# A nanobody against Rhizomicrobium BamE

The target was the outer membrane protein assembly factor BamE from Rhizomicrobium.

Target sequence: MAVQPPAPLPTPAPARPKRIVKEETKEPERLASVDPKSLIGLQPNAVERLLGSPTNVTRSTPSLVWTYAGQGCSFKVVFYPDIKTESFHALKFSASNGEDNSCIRNILTVKSNGPS

Starting nanobody, numbered sequentially along the chain: QVQLQESGGGLVQAGGSLRLSCAASGSVSGIFFTGWYRQAPGKQRELLASIATDGSTYYADSVKDRFTISRDNAKNTVYLQINSLKPEDTAVYYCNSLALTASGRLERYWGQGTQVTVSS

The two are predicted to dock like this:
């Protein structure tokens, strides 16, 4: 990876693996692949990989609540402590408008379409 | 930030008992969990017991009959009572806390460890 010589001849860094070639102002796979139910059981860092950083973090002991602001909806992920692993895992989610799938898509669209 | 200091380790005869202390200082109001771990030479660090701020507890199966975790909120100190000690309990014992920082992130904080040595 870092071993590849920097040469003007090769095509621009292709990205990766998964990857990251072609540098990327859009992330359509993120929009297409996030099912709200797939959030259940994930730790905060895994949710952040799927949804990005939350707009707001609120402590509601014993839980931790992440809120994502979209256009016309907000989406919450509620993490509960798991004392056996000493970590937090998502156990609930909700869209303010009751439409979980469309709200998640809206949130991901807003993040990928940020000011250019 | 949170600082953790363990104490109470030492040399003890098999069958004996020790009480380990984990004193927390700094931004302690952000703590969600404090747990006790141990690591023997050449082994992975293992979780023994945890206590949450609401007083709920967890014990690993290997120690649940001999170890007791407790908390003194006034002193910001978590204790591990370790009874009926065996030579295989010889290890460095660490405490760890998971806390919410002012920036809204979860961070882990470790103490420096306290040695427990059990002789026959």
């Amino acid at each position: 990876m870092a071993v590849q010589p920097p040469a003007p001849l090769p095509t621009p860094a292709p990205a990766r693996p998964k990857r990251i070639v072609k540098e990327e102002t859009k992330e359509p796979e993120r929009l297409a692949s996030v099912d709200p139910k797939s959030l259940i059981g994930l730790q905060p860092n895994a949710v952040e990989r799927l949804l990005g950083s939350p707009t707001n973090v609120t402590r509601s002991t014993p839980s931790l609540v992440w809120t994502y602001a979209g256009q016309g909806c907000s989406f919450k992920v509620v993490f509960y402590p798991d004392i056996k692993t000493e970590s937090f895992h998502a156990l609930k989610f909700s869209a303010s408008n009751g439409e979980d799938n469309s709200c998640i898509r809206n949130i991901l669209t807003v993040k990928s379409n940020g000011p250019s | 930030q949170v600082q953790l200091q363990e104490s109470g380790g030492g040399l003890v005869q098999a069958g004996g008992s020790l009480r380990l202390s984990c004193a927390a200082s700094g931004s302690v109001s952000g703590i969600f969990f404090t747990g006790w771990y141990r690591q023997a030479p050449g082994k992975q660090r293992e979780l023994l017991a945890s206590i949450a701020t609401d007083g709920s507890t967890y014990y690993a199966d290997s120690v649940k009959d001999r170890f007791t975790i407790s908390r003194d909120n006034a002193k910001n100190t978590v204790y591990l009572q370790i009874n009926s000690l065996k030579p295989e309990d010889t290890a460095v014992y660490y405490c760890n806390s998971l806390a919410l920082t002012a920036s809204g992130r979860l961070e882990r904080y470790w103490g420096q460890g306290t040695q427990v040595t059990v002789s026959s």

Every structure and outcome here was computed by a predictive model, and none was measured in the lab.

## The binding loops around target Arg59 and Ile83

The first variant combined F32Y+Y58W+R108S. Binder Phe32 had rested on target Arg59 and Phe88, Tyr58 on target Ile83 and Lys84, and Arg108 had gripped target Glu86 with a salt bridge and a backbone hydrogen bond. The changes were predicted to diminish binding sharply, leaving no reliable pose. Serine's short reach may have contributed.

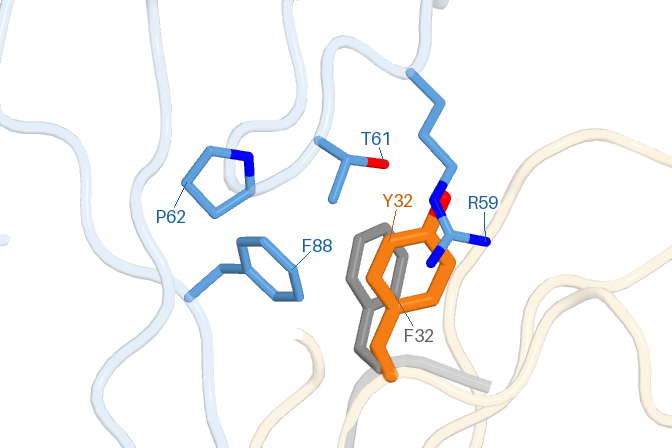
F32Y near target Arg59 and Phe88, overlaid on the reference pose, with the old side chain gray, the new one orange and target residues blue. Throughout, dashed lines are the polar contacts of just the one model drawn; only those that persist from model to model count as bonds in the text.

F32L+Y58L swapped the same two binder aromatics for leucine. Predicted binding again fell steeply. The model could not place the nanobody with confidence, so no contacts explained the loss.

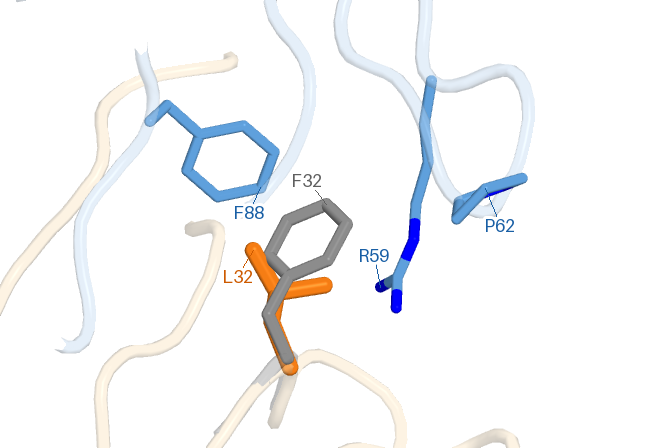
F32L near target Arg59 and Phe88, overlaid on the reference pose.

In G30P+S50W+L98E, binder Gly30 had made a backbone hydrogen bond to target Arg59, Ser50 had hydrogen-bonded to target Ile83 and Glu86, and Leu98 had lain against target Phe88. This variant was predicted to diminish binding greatly, and its pose was uncertain. Tryptophan's bulk or a charge beside an aromatic ring could have been responsible.

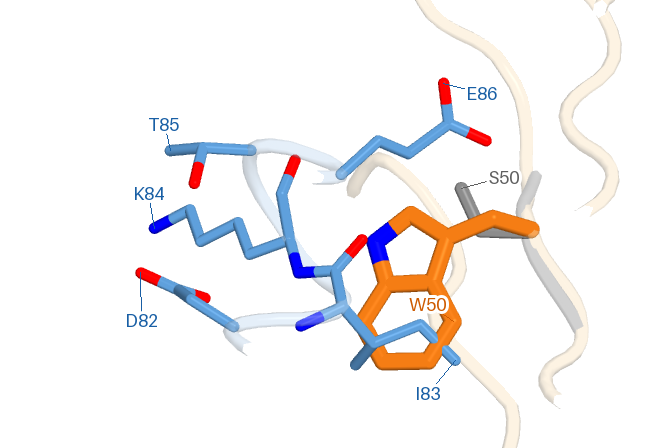
S50W near target Ile83 and Glu86, overlaid on the reference pose.

S29K+G30I+Y58R altered two binder residues whose backbones bonded to target Arg59, plus the tyrosine on target Ile83 and Lys84. A large predicted loss followed, with no settled complex. Adding positive charges near the target's arginine and lysine may have been unfavorable.

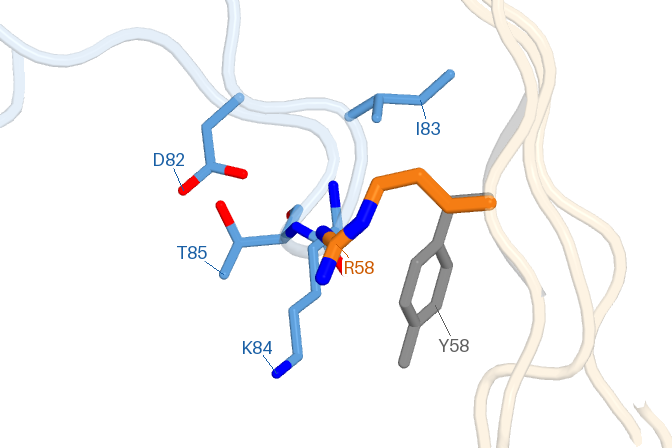
Y58R near target Ile83 and Lys84, overlaid on the reference pose.

S50V+T53D+Y58L concentrated on CDR2, replacing the hydrogen-bonding Ser50, the Tyr58 ring and Thr53, which had only grazed target Arg59. It was predicted to boost binding and became the reference. Binder Val50 packed against target Ile83 and Glu86, Leu58 kept the tyrosine's partners, and Asp53 formed a salt bridge with target Arg59.

Elsewhere, binder Arg105 paired with target Glu48 and Leu106 reached target Pro44, while the Arg108 salt bridge and the backbone bonds from Gly30 and Ile31 disappeared. New charge pairs and nonpolar packing plausibly outweighed those losses, though no single change could be credited.

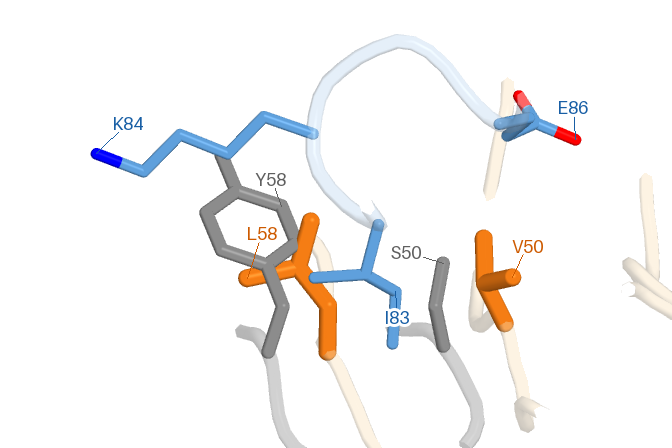
S50V and Y58L beside target Ile83, Lys84 and Glu86.

## The contacts with target Leu64 and Phe88

G35Y+D53A+L100D replaced binder Gly35, at the fringe of target Glu86, along with the bridging Asp53 and Leu100, which touched target Leu64. The variant was predicted to diminish binding severely and had no dependable pose. It removed a charge pair and put an acid at a nonpolar contact, either of which could have hurt.

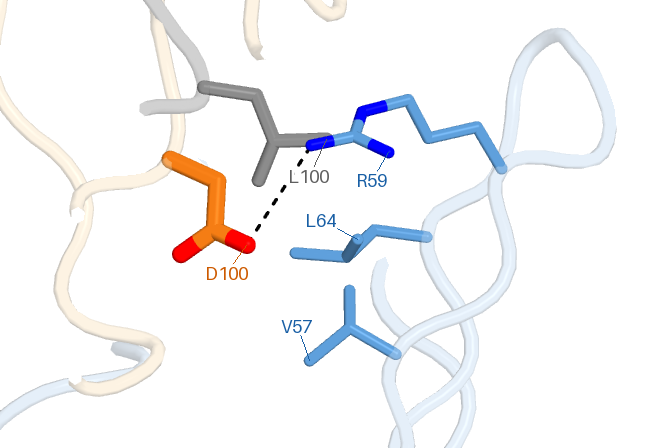
L100D with target Val57, Arg59 and Leu64.

Next came F32L+T57I+L106V. Binder Phe32 sat on target Arg59 and Phe88, Thr57 brushed target Ile83, and Leu106 spanned target Pro44 and Leu64. Predicted binding diminished. Leu32 kept both partners and Ile57 stayed peripheral, but Val106 lost target Leu64 while gaining a backbone bond to target Asn45. The pose shifted, restoring the Arg108 salt bridge and parting binder Phe33 from target Asp82. Valine may have been too short to span its site.

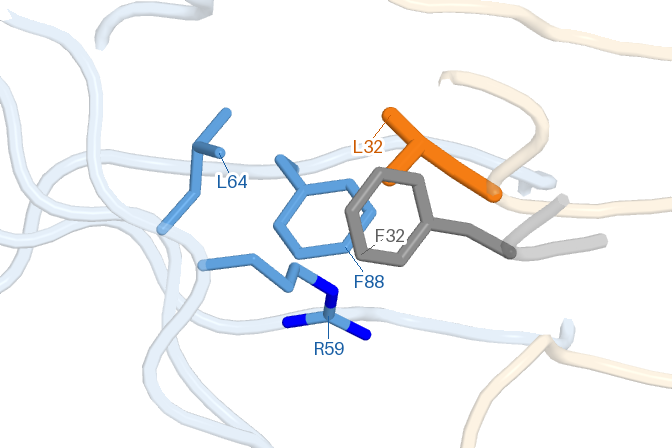
F32L with target Arg59, Leu64 and Phe88.

G30D+F33R+L98Q changed binder Gly30, now only loosely near target Arg59, Leu98 on target Phe88, and Phe33, which nestled among target Pro81, Asp82, Ile83, Glu86, Ser87 and Phe88. The predicted drop was large, and no convincing complex emerged. Trading two hydrophobic contacts for polar side chains probably undermined the center of the interface.

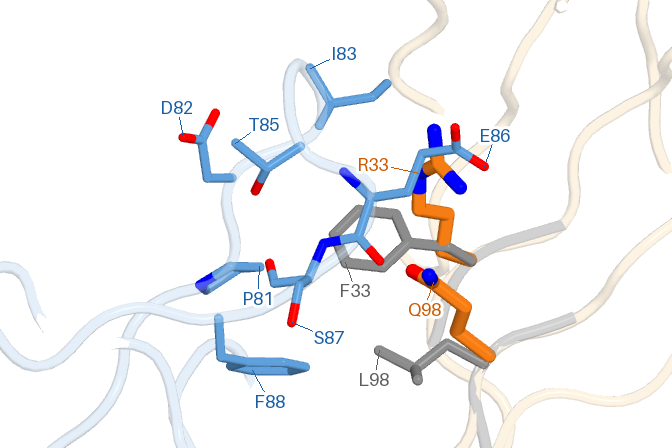
F33R and L98Q near target Pro81, Ile83 and Phe88, overlaid on the reference pose.

## CDR2 and the charged contacts

V50W+D53E+R105N replaced the binder valine on target Ile83 and Glu86, Asp53 opposite target Arg59, and Arg105, which bonded to target Glu48 and Ser53. Together they were predicted to diminish binding strongly, with the pose unresolved. Glutamate preserved the negative charge, but asparagine could not form the arginine's salt bridge, and tryptophan added considerable bulk.

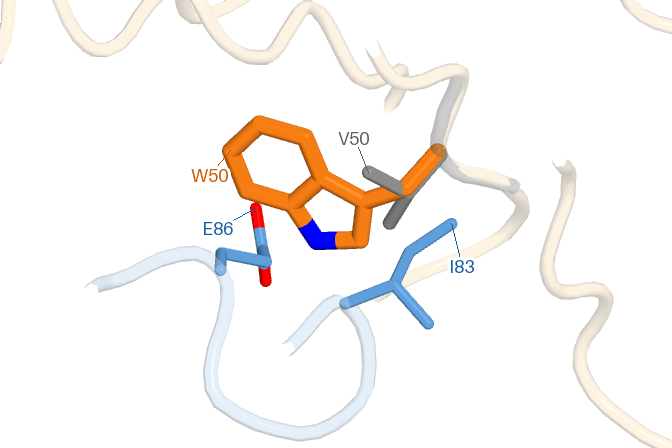
V50W near target Ile83 and Glu86, overlaid on the reference pose.

V50W+T57L paired that tryptophan with a change to binder Thr57, at the edge of target Ile83. Binding was again predicted to fall heavily, without a credible pose. All three variants carrying Trp50 had fared this way, suggesting too little room for a large ring.

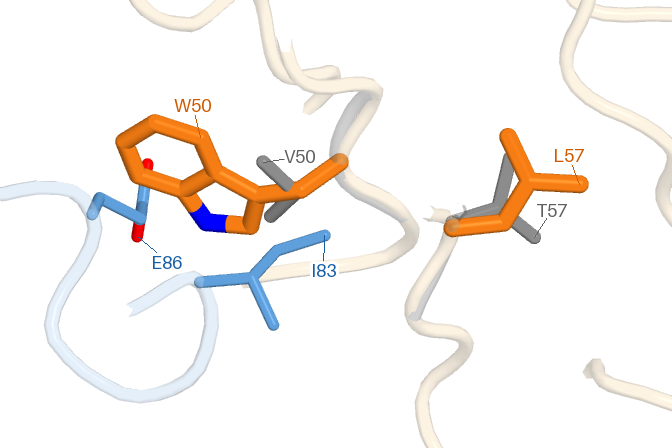
V50W and T57L near target Ile83 and Glu86, overlaid on the reference pose.

L98N+R108N put asparagines where the binder had packed on target Phe88 and hydrogen-bonded to the backbone of target Glu86. This was predicted to diminish binding markedly, and the placement became uncertain. A short amide probably offered neither leucine's greasy surface nor arginine's reach.

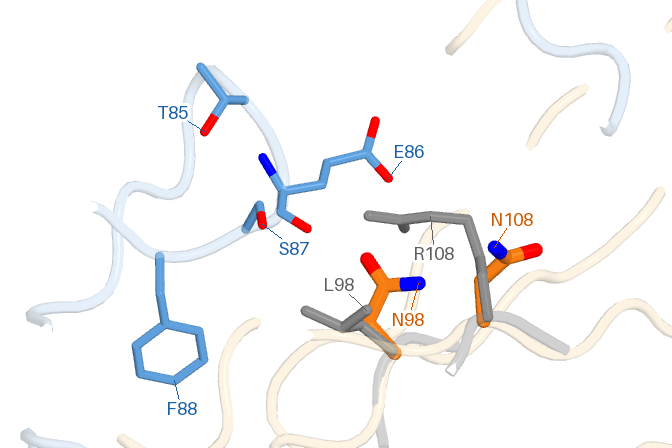
L98N and R108N near target Glu86 and Phe88, overlaid on the reference pose.

## The binder around target Arg59 and Val57

I31E+F32E+G35N changed binder Phe32, on target Arg59 and Phe88, and two marginal contacts, Ile31 near target Arg59 and Gly35 near target Glu86. Predicted binding dropped steeply, and no pose was trustworthy. Although acids can pair with arginine, position 32 likely needed a nonpolar surface for target Phe88.

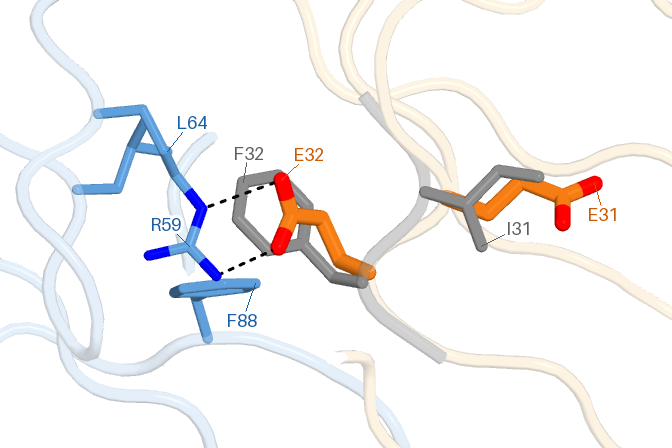
I31E and F32E with target Arg59, Leu64 and Phe88.

In D53N+T57V+G104R, the binder's bridging Asp53 was replaced along with Thr57 and Gly104, which skimmed target Ile83 and Val57, respectively. The result was a large predicted loss with no reliable complex. Neutralizing the aspartate or crowding target Val57 with arginine might have explained it.

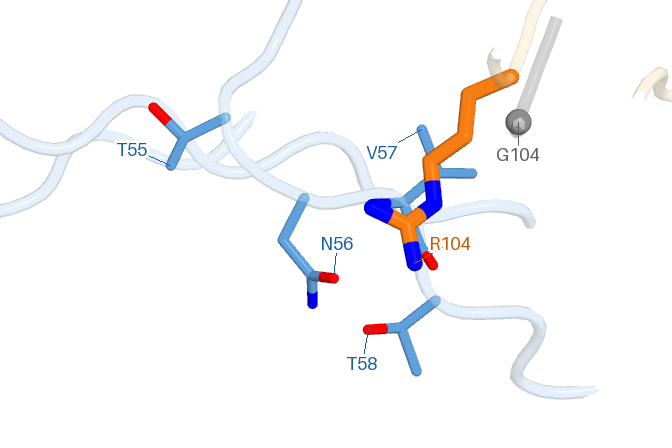
G104R near target Val57, overlaid on the reference pose.

F32L+D53S+L58R altered the binder's Phe32 and Asp53, both on target Arg59, and Leu58 on target Ile83 and Lys84. It was predicted to diminish binding. Leu32 retained only target Phe88, Ser53 hardly reached target Arg59, and Arg58 kept the leucine's partners. Binder Leu100 gained contact with target Arg59 and the Arg108 salt bridge returned, apparently too little to offset the weakened hold at positions 32 and 53.

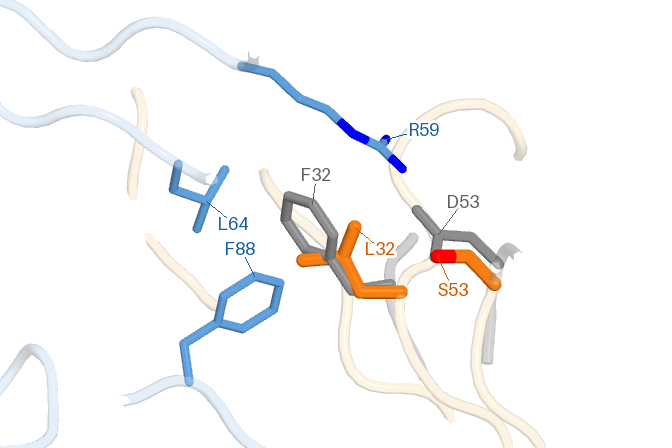
F32L and D53S with target Arg59, Leu64 and Phe88.

G30I+S56G changed two peripheral binder residues, Gly30 near target Arg59 and Ser56 near target Ile83. The pair was predicted to boost binding and was carried forward as the reference. Both positions stayed peripheral, and binder Leu100 lost its contact with target Leu64, so the contacts did not explain the gain.

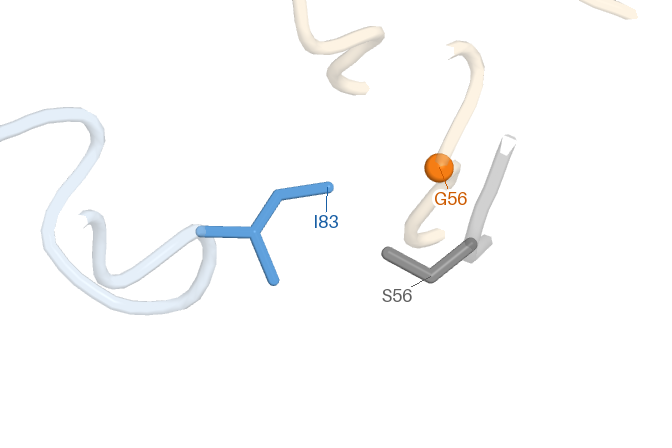
S56G beside target Ile83.

F32L+A99I+G104P followed. In the reference, binder Phe32 touched target Arg59, Leu64 and Phe88, Ala99 had no lasting target contact, and Gly104 grazed target Val57. A boost in predicted binding made this the next reference. Leu32 held target Arg59 and Phe88, Ile99 still had no steady partner, and Pro104 packed against target Val57. Binder Ile30 also settled onto target Arg59, while Leu98 left target Ser87.

Proline may have supplied nonpolar surface and stiffened CDR3. Since F32L had also appeared in three weaker variants, it looked tolerated here rather than clearly helpful.

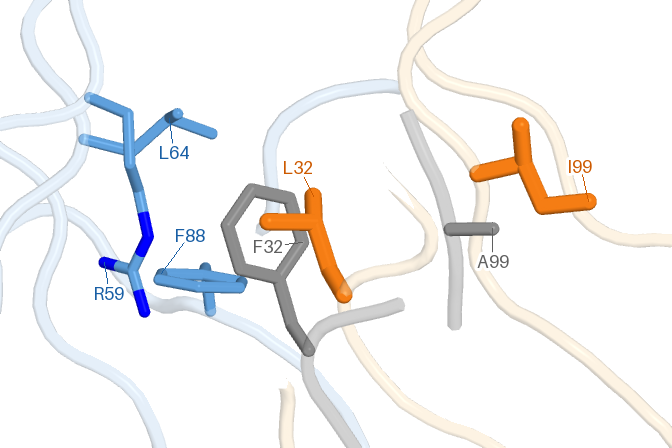
F32L and A99I with target Arg59, Leu64 and Phe88.

## The binder face over target Glu86

T34K+L98Y replaced binder Thr34, just within reach of target Glu86, and Leu98 on target Phe88. The pair was predicted to diminish binding greatly, leaving the pose in doubt. Tyrosine may have been too large or polar for the leucine's place, though the lysine could also have been responsible.

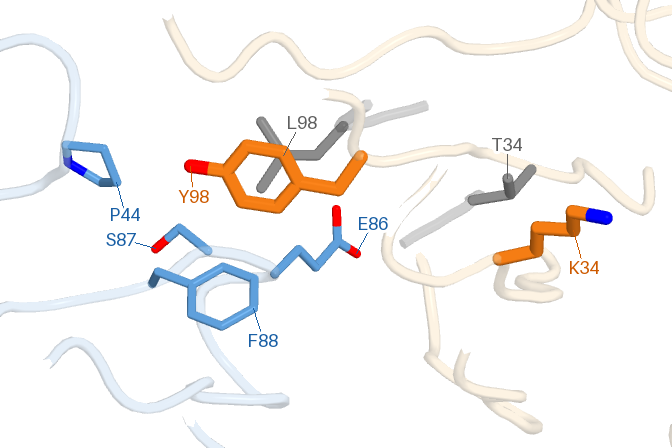
T34K and L98Y with target Glu86, Ser87 and Phe88.

N96L+R108I changed binder Asn96, which lightly touched target Glu86, and Arg108, which bonded to that residue's backbone. Predicted binding fell sharply, and the model found no convincing arrangement. Neither new side chain could hydrogen-bond, which probably suited this polar spot poorly.

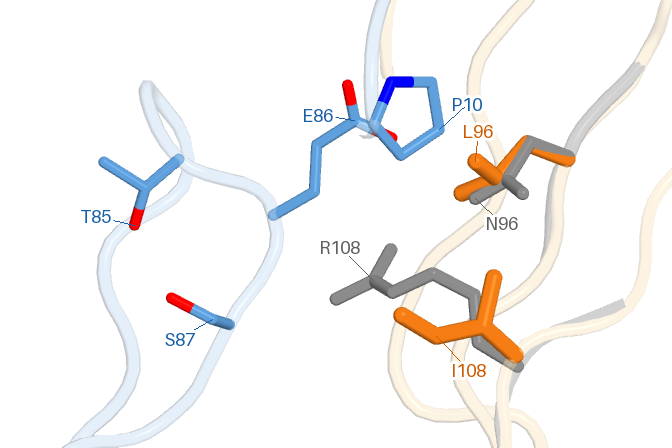
N96L and R108I near target Glu86, overlaid on the reference pose.

## What this target wants from a binder

The best design carried G30I+F32L+S50V+T53D+S56G+Y58L+A99I+G104P. It had a confidently modelled interface and was predicted to bind far better than the starting nanobody.

Final sequence: QVQLQESGGGLVQAGGSLRLSCAASGSVSIILFTGWYRQAPGKQRELLAVIADDGGTLYADSVKDRFTISRDNAKNTVYLQINSLKPEDTAVYYCNSLILTASPRLERYWGQGTQVTVSS

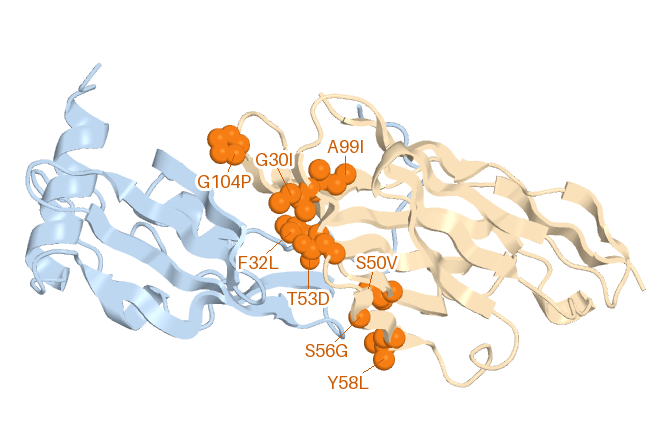
The whole final complex, with the target pale blue, the binder pale orange and side chains that differ from the start as orange spheres.

The predictions favored hydrophobic packing in three places. Binder Phe33, Leu98 and a leucine or phenylalanine at 32 covered target Phe88, with Phe33 also reaching across to target Pro81 and Ile83. Compact binder Val50 and Leu58 flanked target Ile83. In CDR3, Leu100 and Pro104 met target Val57, while Leu106 spanned target Pro44 and Leu64.

Around that core, the predictions favored matched polar partners: binder Asp53 for target Arg59, which Ile30 also packed against, Arg105 for target Glu48, and hydrogen bonds from Tyr37 and Arg108 to target Glu86.

They disfavored variants with tryptophan at binder position 50, charged residues at 32, 33 or 100, or any tested replacement of Asp53, Leu98 or Arg108. Because every variant combined changes, these preferences remained inferences from recurring patterns and chemistry.